Q: What is the target?

A: It is a DUF2442 domain-containing protein from Devosiaceae, possibly just one domain of the full protein. The site spans helices and connecting loops, mostly near its C-terminus.

Q: Here is the target sequence: MLHVAGLVRPAHRLSSVVPLAGRVVKIVWSDGRESQADLMPLLANHRSYVSLRKDDRLFRSARVSADGGALEWSDGSRVAVSAMLKLPQTYMDAIELRAIMDELRLSVEGLSALLGLSKRVIADYRSGVPIPKPLALAMRYLQERGSI

The starting binder is an antibody Fv, numbered sequentially along each chain: VH: DVQLQESGPSLVKPSQTLSLTCSVTGDSLKVNYVSWIRKFPGNRLEYMGYVFLGELIYYNPSLKSRISITRDTSKNQYYLDLNSVTTEDTATYYCANLFDFYWGQGTLVTVSA VL: DIVLTQSPATLSVTPGNSVSLSCRASQSVRGQLHWYQQKSHESPRLLIKYISRRESGIPSRFRGRGRGTRFRLSINSVETEDFGMYFCQQLDDTPITFGGGTKLEIK

Here is the predicted structure of the unmutated complex.
Amino acid sequence: MLHVAGLVRPAHRLSSVVPLAGRVVKIVWSDGRESQADLMPLLANHRSYVSLRKDDRLFRSARVSADGGALEWSDGSRVAVSAMLKLPQTYMDAIELRAIMDELRLSVEGLSALLGLSKRVIADYRSGVPIPKPLALAMRYLQERGSI
Amino acid sequence: DVQLQESGPSLVKPSQTLSLTCSVTGDSLKVNYVSWIRKFPGNRLEYMGYVFLGELIYYNPSLKSRISITRDTSKNQYYLDLNSVTTEDTATYYCANLFDFYWGQGTLVTVSA
Amino acid sequence: DIVLTQSPATLSVTPGNSVSLSCRASQSVRGQLHWYQQKSHESPRLLIKYISRRESGIPSRFRGRGRGTRFRLSINSVETEDFGMYFCQQLDDTPITFGGGTKLEIK
């Protein structure tokens, strides 16, 4: 059974992590794929992560565990890959957007009509303007359904 | 071009439900993301929520579940309902497609006994 | 929630002089920072999208800049039609949020 936020995959191991602004990380999986994840929803819901929420320098100490199964920080905090996989997939870049459009056989005109956004705005996102989280969620929804 | 126009009562009594309509007119481009925003006296703007295709919905938690945003595709209209209003809900209400940067002209709603 | 803090709250300026308005975000908005002008009894008018891109029809005297969480809107040689309220807005995450505004008024 597939989760709304993503697919269950056979083995998920992290290769590297780069802390970005806020509580976002850029991660590279062992198969070479890159993802970004906003960890704040996970960090906000658990009292053991108070320091990670409040201390930027601590958050920037993020590293991949030796077995690739978790992120670790210098204070001993740990977030398992299994917990990260439950987060909503709210980050999407232009490469992924173009790939989803190809998968769904959507032209710029087609996506414009489907989302109800001007072709100019769609072109902006395809060219690299950061995609708002609500739009990323809409694209994930469309991808999960296959086509509209 | 696409136009968004708010309509509804300008005066609502406390404890009643404030109900507004956003009508979409103009060229053939559909508007599938609709947000509601309000501007209080003193010029503070508050995002109330959005609906996408009537299916993906976000409501600002600050509204404490008093809000409902719905769509009638046959009329190309979107609706805002805000329950149990008080005088603190007095504001100018806008519908908008913020992701395409279009705003309606706004409608002032006064909540007064 | 992403908090946008604008300063100053009021700017008094003689037409012909230049001004700069500040907006600071409590966290990254990933370039989804936009500027609006709003005059009395009108809807917001988009001036600048994506930090620095002027909307079609906006005079070149309006300029947006920003880095990280700090953003500015500059107006070179203010004209009488420029007086009104100015808001920054982030569109990256819900709830979508706005700054408290800067009122630009004649000195």

How do they meet?

A: Every structure and binding outcome here is computed rather than measured. Heavy-chain loops cover the target's Leu114 to Ser118 stretch and a helix bearing Pro134, Leu135, Ala138 and Tyr141. The light chain meets target Tyr91, Asp124 and Val129 to Lys133. Each design is compared with the baseline, the best so far.

Q: What happens with heavy-chain glutamate 55 to asparagine and aspartate 100 to valine?

A: Computed binding goes down. In CDR-H2, Glu55 hydrogen-bonds to target Tyr141 and forms a salt bridge with Arg145, while neutral Asn55 only rests against Tyr141. In CDR-H3, Asp100 touches target Leu117 and hydrogen-bonds to Ser118, but nonpolar Val100 makes no lasting contact. Either loss could be responsible.

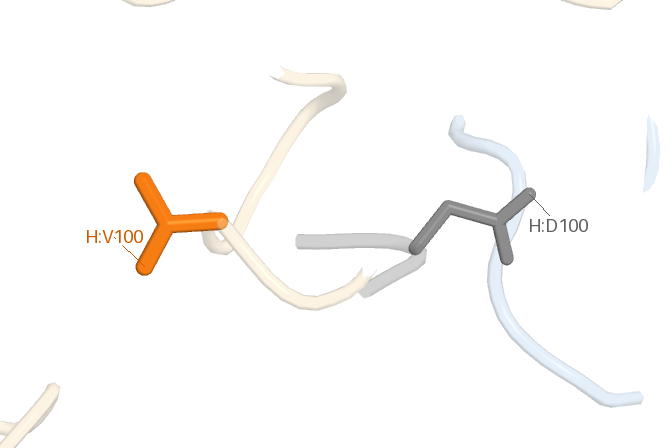
Heavy-chain aspartate 100 to valine, with the old binder overlaid on the new pose, the old side chain gray, the new one orange and no target residue (blue in other close-ups) near enough to draw. Only one of the repeated predictions is pictured each time, with dashes for its possible hydrogen bonds; a bond that most other predictions lack is treated as absent in the text.

Q: What about heavy-chain tyrosine 33 to phenylalanine with aspartate 100 to asparagine?

A: Predicted binding is about the same, so the baseline stays. Without a hydroxyl, Phe33 in CDR-H1 loses the hydrogen bond to the backbone of target Pro134, but lies against Pro134, Leu135 and Ala138. Asn100 keeps the bond to the backbone of target Ser118 and drops the one to its side chain.

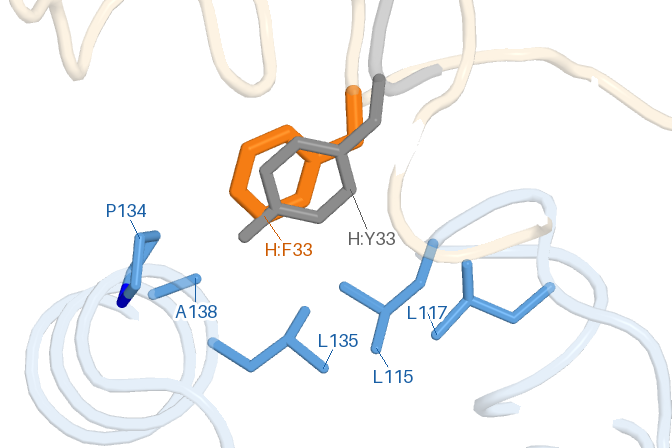
Heavy-chain tyrosine 33 to phenylalanine, near target Pro134, Leu135 and Ala138.

Q: And heavy-chain asparagine 32 to glutamate with aspartate 100 to asparagine?

A: This design underperforms in silico. Asn32 in CDR-H1 hydrogen-bonds to the backbone of target Leu114. Glu32 touches Leu114 and Leu115, but its carboxylate has no hydrogen to donate to a carbonyl. Asn100 again loses the bond to the target's Ser118 side chain, so both mutations give something up.

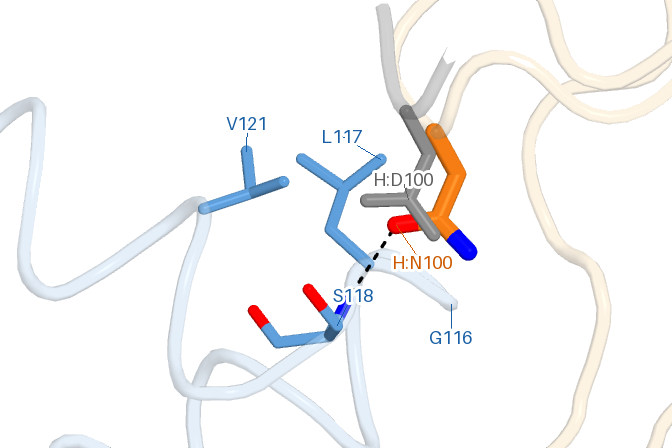
Heavy-chain aspartate 100 to asparagine, beside target Leu117 and Ser118.

Q: How does heavy-chain serine 28 to phenylalanine fare with aspartate 100 to asparagine?

A: The predicted effect is negative. Neither residue at CDR-H1 position 28 engages the target steadily, so the ring adds no interface. Asn100 holds target Ser118 only by its backbone, and heavy-chain Asn32 slips off target Leu115.

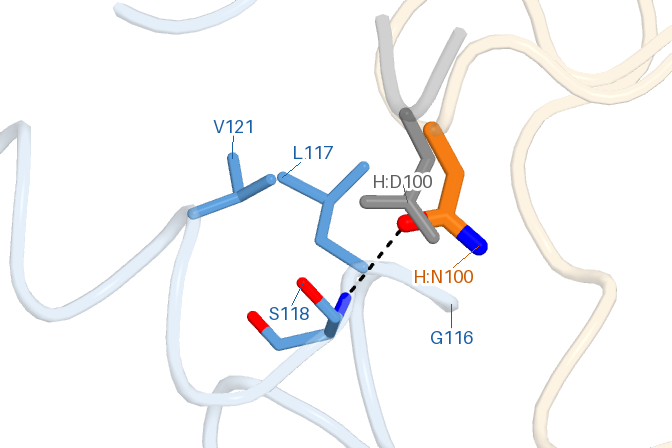
Heavy-chain aspartate 100 to asparagine, with target Gly116, Leu117, Ser118 and Val121.

Q: What of heavy-chain asparagine 32 to glutamate with tyrosine 58 to aspartate?

A: It is predicted to bind more tightly and becomes the baseline. Glu32 gives up the bond to target Leu114 but stays against Leu115 and Gly116. Position 58 in CDR-H2 has no steady contact either way. Elsewhere, heavy-chain Tyr33 loses its bond to target Pro134, while heavy-chain Leu53 settles against target Leu115, Tyr141 and Leu142. That hydrophobic contact may explain the gain, though neither mutation alone can be credited.

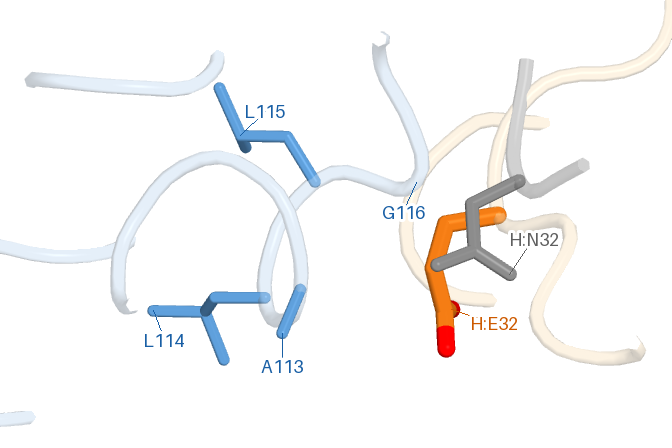
Heavy-chain asparagine 32 to glutamate, beside target Leu114, Leu115 and Gly116.

Q: What does heavy-chain glutamate 55 to aspartate do alone?

A: Computed binding is essentially unchanged, and the mutation is not kept. Both acids touch and hydrogen-bond to target Tyr141, so the shorter one apparently reaches well enough.

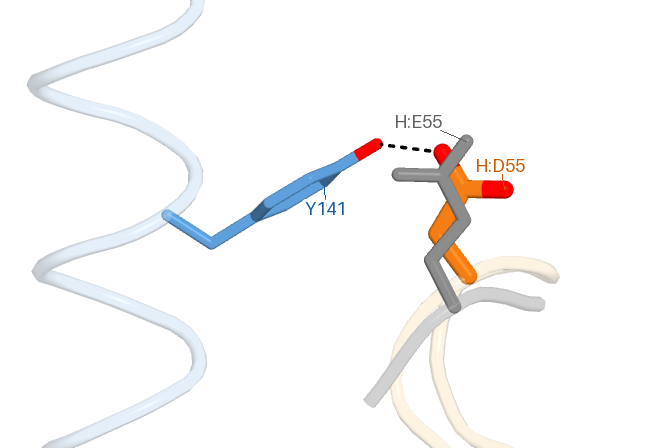
Heavy-chain glutamate 55 to aspartate, next to target Tyr141.

Q: And light-chain arginine 30 to isoleucine with glutamine 32 to valine?

A: The design underperforms badly in silico, and no reliable bound arrangement emerges. In the baseline's CDR-L1, Arg30 lies against target Tyr91 and hydrogen-bonds to the backbone of Ile131. Gln32 bonds to the backbone of target Pro130 and touches Pro132. Hydrocarbon side chains cannot make those bonds, which probably removes an anchor.

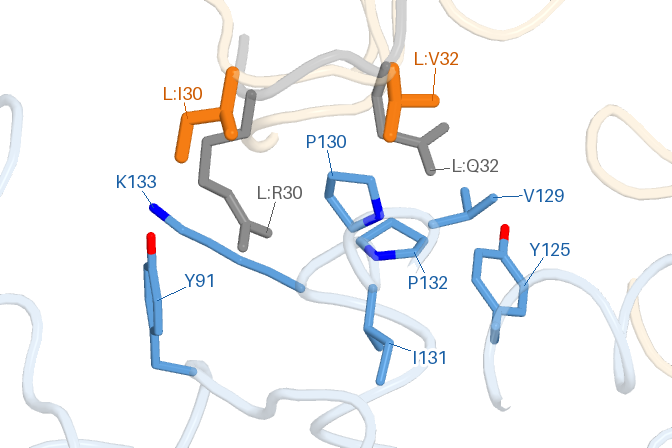
Light-chain arginine 30 to isoleucine and glutamine 32 to valine, overlaid on the earlier pose near target Tyr91, Pro130, Ile131 and Pro132.

Q: How about heavy-chain phenylalanine 52 to leucine with light-chain lysine 49 to alanine?

A: The pair is computed to be unfavorable. Phe52 in CDR-H2 fits against target Leu115, Leu135 and Ala138, which the smaller leucine only grazes. Removing framework Lys49 takes a positive charge away from target Arg120, but light-chain Arg53 now sits near it instead. The looser hydrophobic fit is a plausible cause.

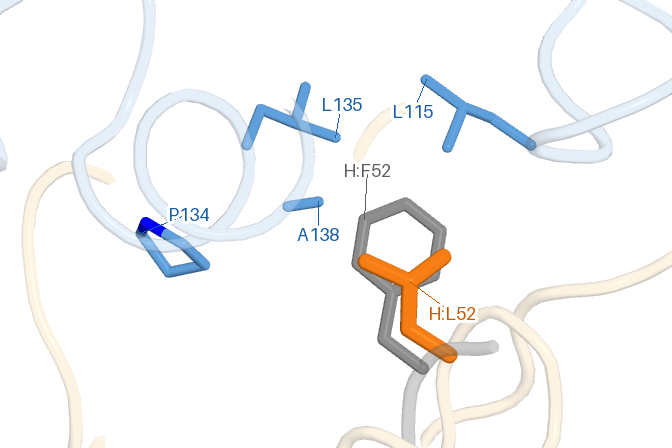
Heavy-chain phenylalanine 52 to leucine, facing target Leu115, Leu135 and Ala138.

Q: What follows from heavy-chain glutamate 32 to asparagine with aspartate 100 to asparagine?

A: This design is predicted to bind more weakly. Asn32 and heavy-chain Tyr33 regain their bonds to the target backbone, but heavy-chain Leu53 leaves target Leu115, Tyr141 and Leu142, and Asn100 lacks the bond to the Ser118 side chain. The restored bonds seem not to offset those losses.

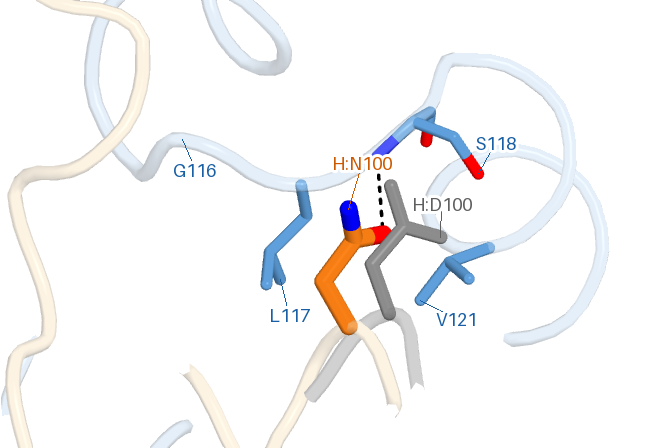
Heavy-chain aspartate 100 to asparagine, alongside target Gly116 to Ser118.

Q: And heavy-chain lysine 30 to histidine with leucine 56 to phenylalanine?

A: Computed binding goes down. Position 30 in CDR-H1 only brushes the target either way. Leu56 in CDR-H2 touches target Ala138 and Tyr141, whereas Phe56 keeps only Tyr141. Heavy-chain Leu53 also loses target Tyr141 and Leu142, so the ring may disturb the loop's fit.

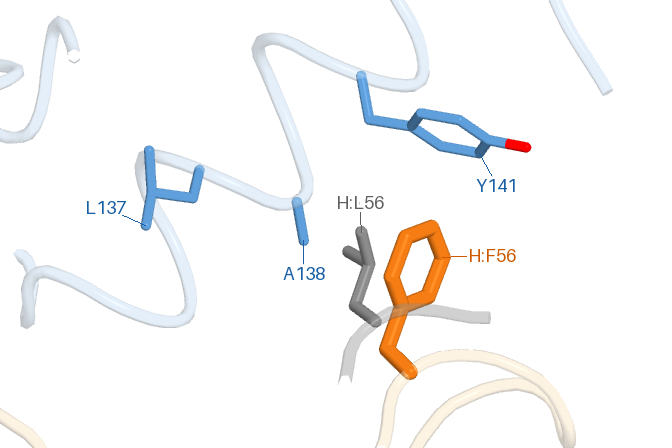
Heavy-chain leucine 56 to phenylalanine, near target Leu137, Ala138 and Tyr141.

Q: What about heavy-chain phenylalanine 99 to leucine with aspartate 100 to asparagine?

A: The predicted effect is positive, making this the baseline. Phe99 in CDR-H3 lies against target Pro132 and Pro134, while Leu99 trades Pro132 for Leu117. Here Asn100 bonds to both the backbone and side chain of target Ser118. Since the earlier Asn100 designs bring no gain, leucine's fit may be what matters, but it is not tested alone.

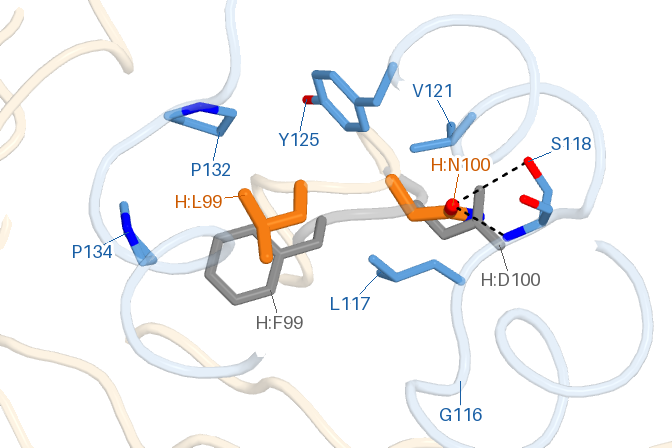
Heavy-chain phenylalanine 99 to leucine and aspartate 100 to asparagine, with target Leu117, Ser118, Pro132 and Pro134.

Q: What does heavy-chain tyrosine 33 to phenylalanine do by itself?

A: It outperforms the baseline in silico and is carried forward. Tyr33 now only grazes target Pro134, and Phe33 lightly touches Leu115 and Pro134. Such faint contacts explain little. Perhaps shedding the hydroxyl helps once it has no bond to make, whereas the earlier swap sacrifices one.

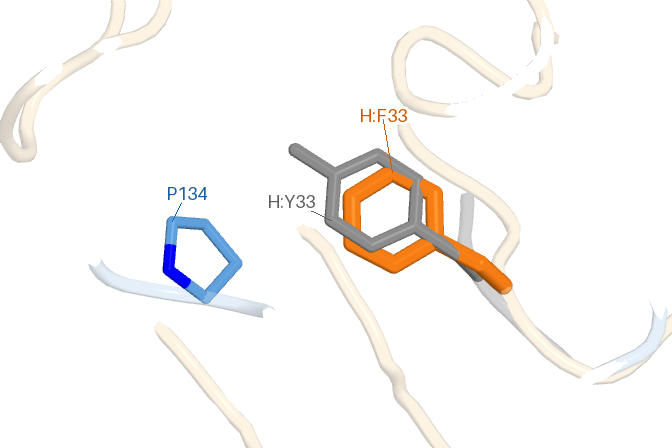
Heavy-chain tyrosine 33 to phenylalanine, beside target Pro134.

Q: And heavy-chain leucine 99 to proline with asparagine 100 to serine?

A: Computed binding drops steeply. Both positions still touch target Leu117, and Ser100 keeps the bond to the Ser118 backbone, so their own contacts don't explain it. Proline may distort CDR-H3. Elsewhere, heavy-chain Leu29 loses target Gly116 and Leu117, and heavy-chain Phe52 loses target Pro134.

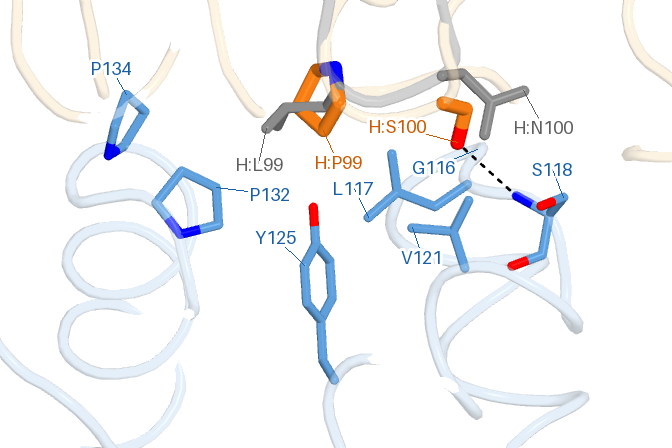
Heavy-chain leucine 99 to proline and asparagine 100 to serine, near target Leu117, Ser118 and Pro134.

Q: How does heavy-chain phenylalanine 52 to serine fare with asparagine 100 to serine?

A: It is predicted to bind far more weakly. Small, polar Ser52 abandons the ring's contacts with target Leu115, Pro134 and Ala138. Ser100 merely skims target Gly116 to Ser118 and loses the hydrogen bond. Both losses probably contribute.

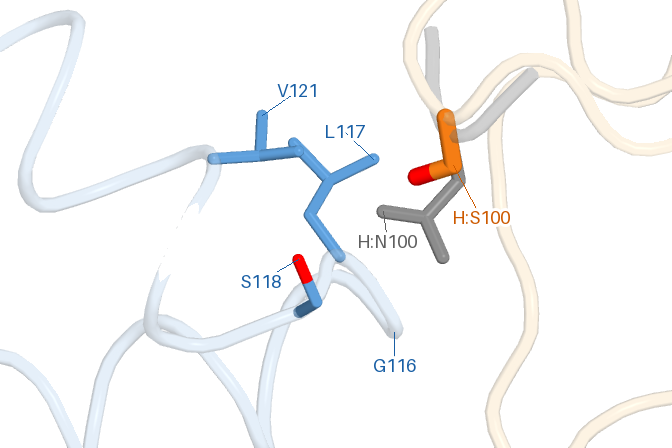
Heavy-chain asparagine 100 to serine, by target Gly116, Leu117 and Ser118.

Q: What about heavy-chain tyrosine 50 to phenylalanine with light-chain arginine 30 to isoleucine?

A: The predicted effect is strongly negative. Phe50 in CDR-H2 keeps target Pro134 and adds Leu137. Ile30 loses target Tyr91 and the Ile131 backbone bond, lying instead against Pro88, Gln89, Thr90 and Pro130 as the binder shifts. Both Ile30 designs fare much worse, suggesting that the arginine helps fix the orientation.

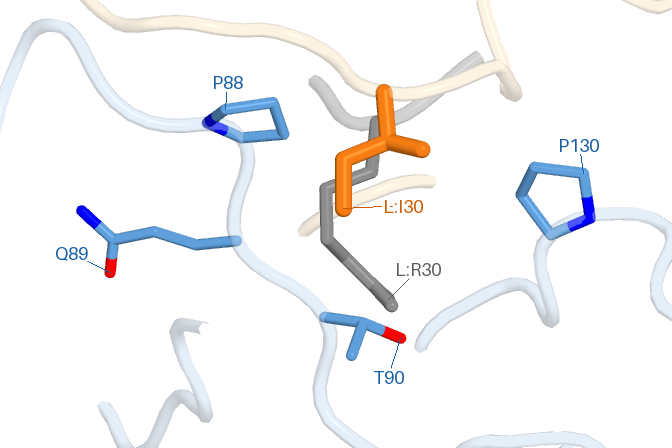
Light-chain arginine 30 to isoleucine, with the old binder overlaid on the new pose near target Pro88, Gln89, Thr90 and Pro130.

Q: And heavy-chain leucine 56 to tyrosine alone?

A: This mutation is computed to be unfavorable. Like phenylalanine, tyrosine keeps target Tyr141 but loses Ala138. A branched aliphatic side chain seems to fit this helix face better than a flat ring.

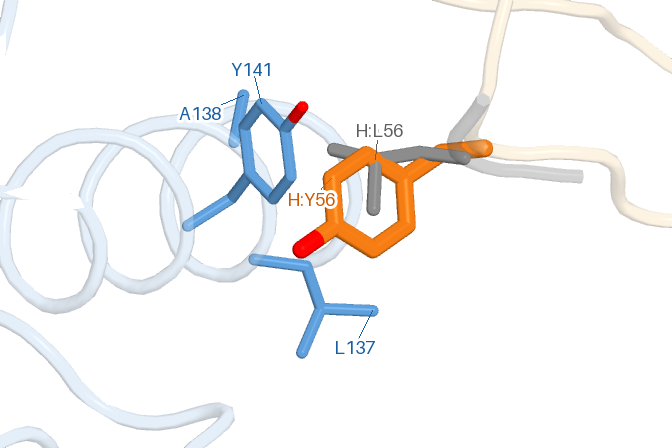
Heavy-chain leucine 56 to tyrosine, facing target Leu137, Ala138 and Tyr141.

Q: What happens with heavy-chain lysine 30 to isoleucine and asparagine 100 to threonine?

A: The design underperforms in silico. Ile30, like the lysine, just brushes target Gly116. Thr100 stays against target Leu117 but loses the Ser118 backbone bond, which is the likelier cost.

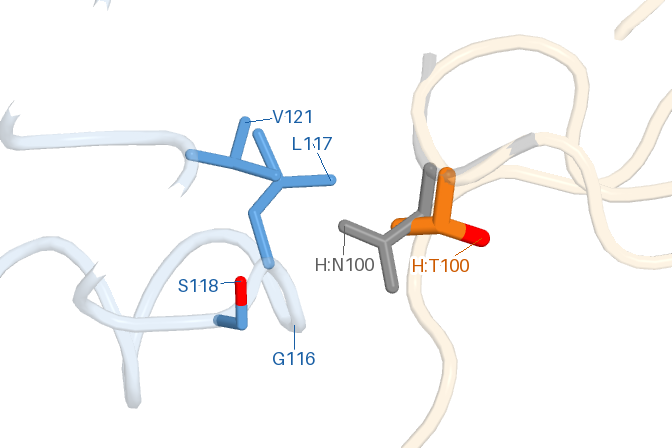
Heavy-chain asparagine 100 to threonine, near target Leu117 and Ser118.

Q: Which design is best overall?

A: The one combining heavy-chain Glu32, Phe33, Asp58, Leu99 and Asn100 with the original light chain. Its modelled interface is confident, and it far outperforms the start in silico.

Its sequence is: VH: DVQLQESGPSLVKPSQTLSLTCSVTGDSLKVEFVSWIRKFPGNRLEYMGYVFLGELIDYNPSLKSRISITRDTSKNQYYLDLNSVTTEDTATYYCANLLNFYWGQGTLVTVSA VL: DIVLTQSPATLSVTPGNSVSLSCRASQSVRGQLHWYQQKSHESPRLLIKYISRRESGIPSRFRGRGRGTRFRLSINSVETEDFGMYFCQQLDDTPITFGGGTKLEIK

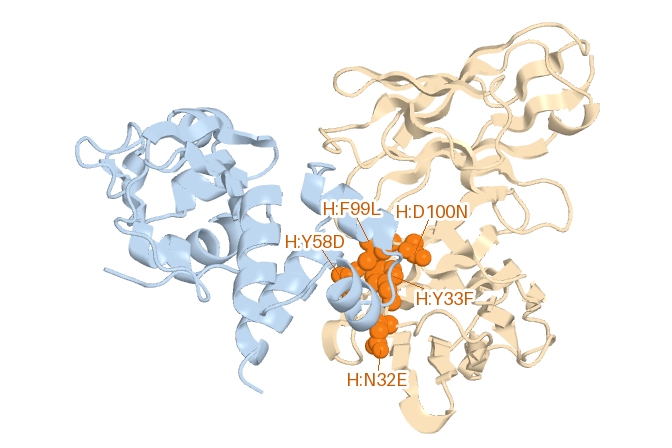
The whole final complex, with the target pale blue, the binder pale orange and side chains that differ from the start as orange spheres.

Q: What does this target want from a binder?

A: The predictions favor hydrophobic heavy-chain contacts: a ring at 52 against target Leu115, Pro134 and Ala138, Leu53 against Leu115, Tyr141 and Leu142, Leu56 against Ala138 and Tyr141, and Leu99 against Leu117. Phenylalanine suits position 33 when a hydroxyl there lacks a partner. Glu32 and Asp58 are favored as a pair.

They also favor polar anchors: either acid at heavy-chain 55 for target Tyr141, asparagine or aspartate at heavy-chain 100 for Ser118, and light-chain Arg30 and Gln32 for the backbone of target Ile131 and Pro130. Light-chain Arg53 and Asp93 form salt bridges with target Asp124 and Lys133 in the final model, though neither is varied.

They argue against nonpolar replacements for those anchors and, on the heavy chain, smaller residues at 52, rings at 56, proline at 99, and serine or threonine at 100. Most of these lessons come from paired mutations, so individual blame remains an inference.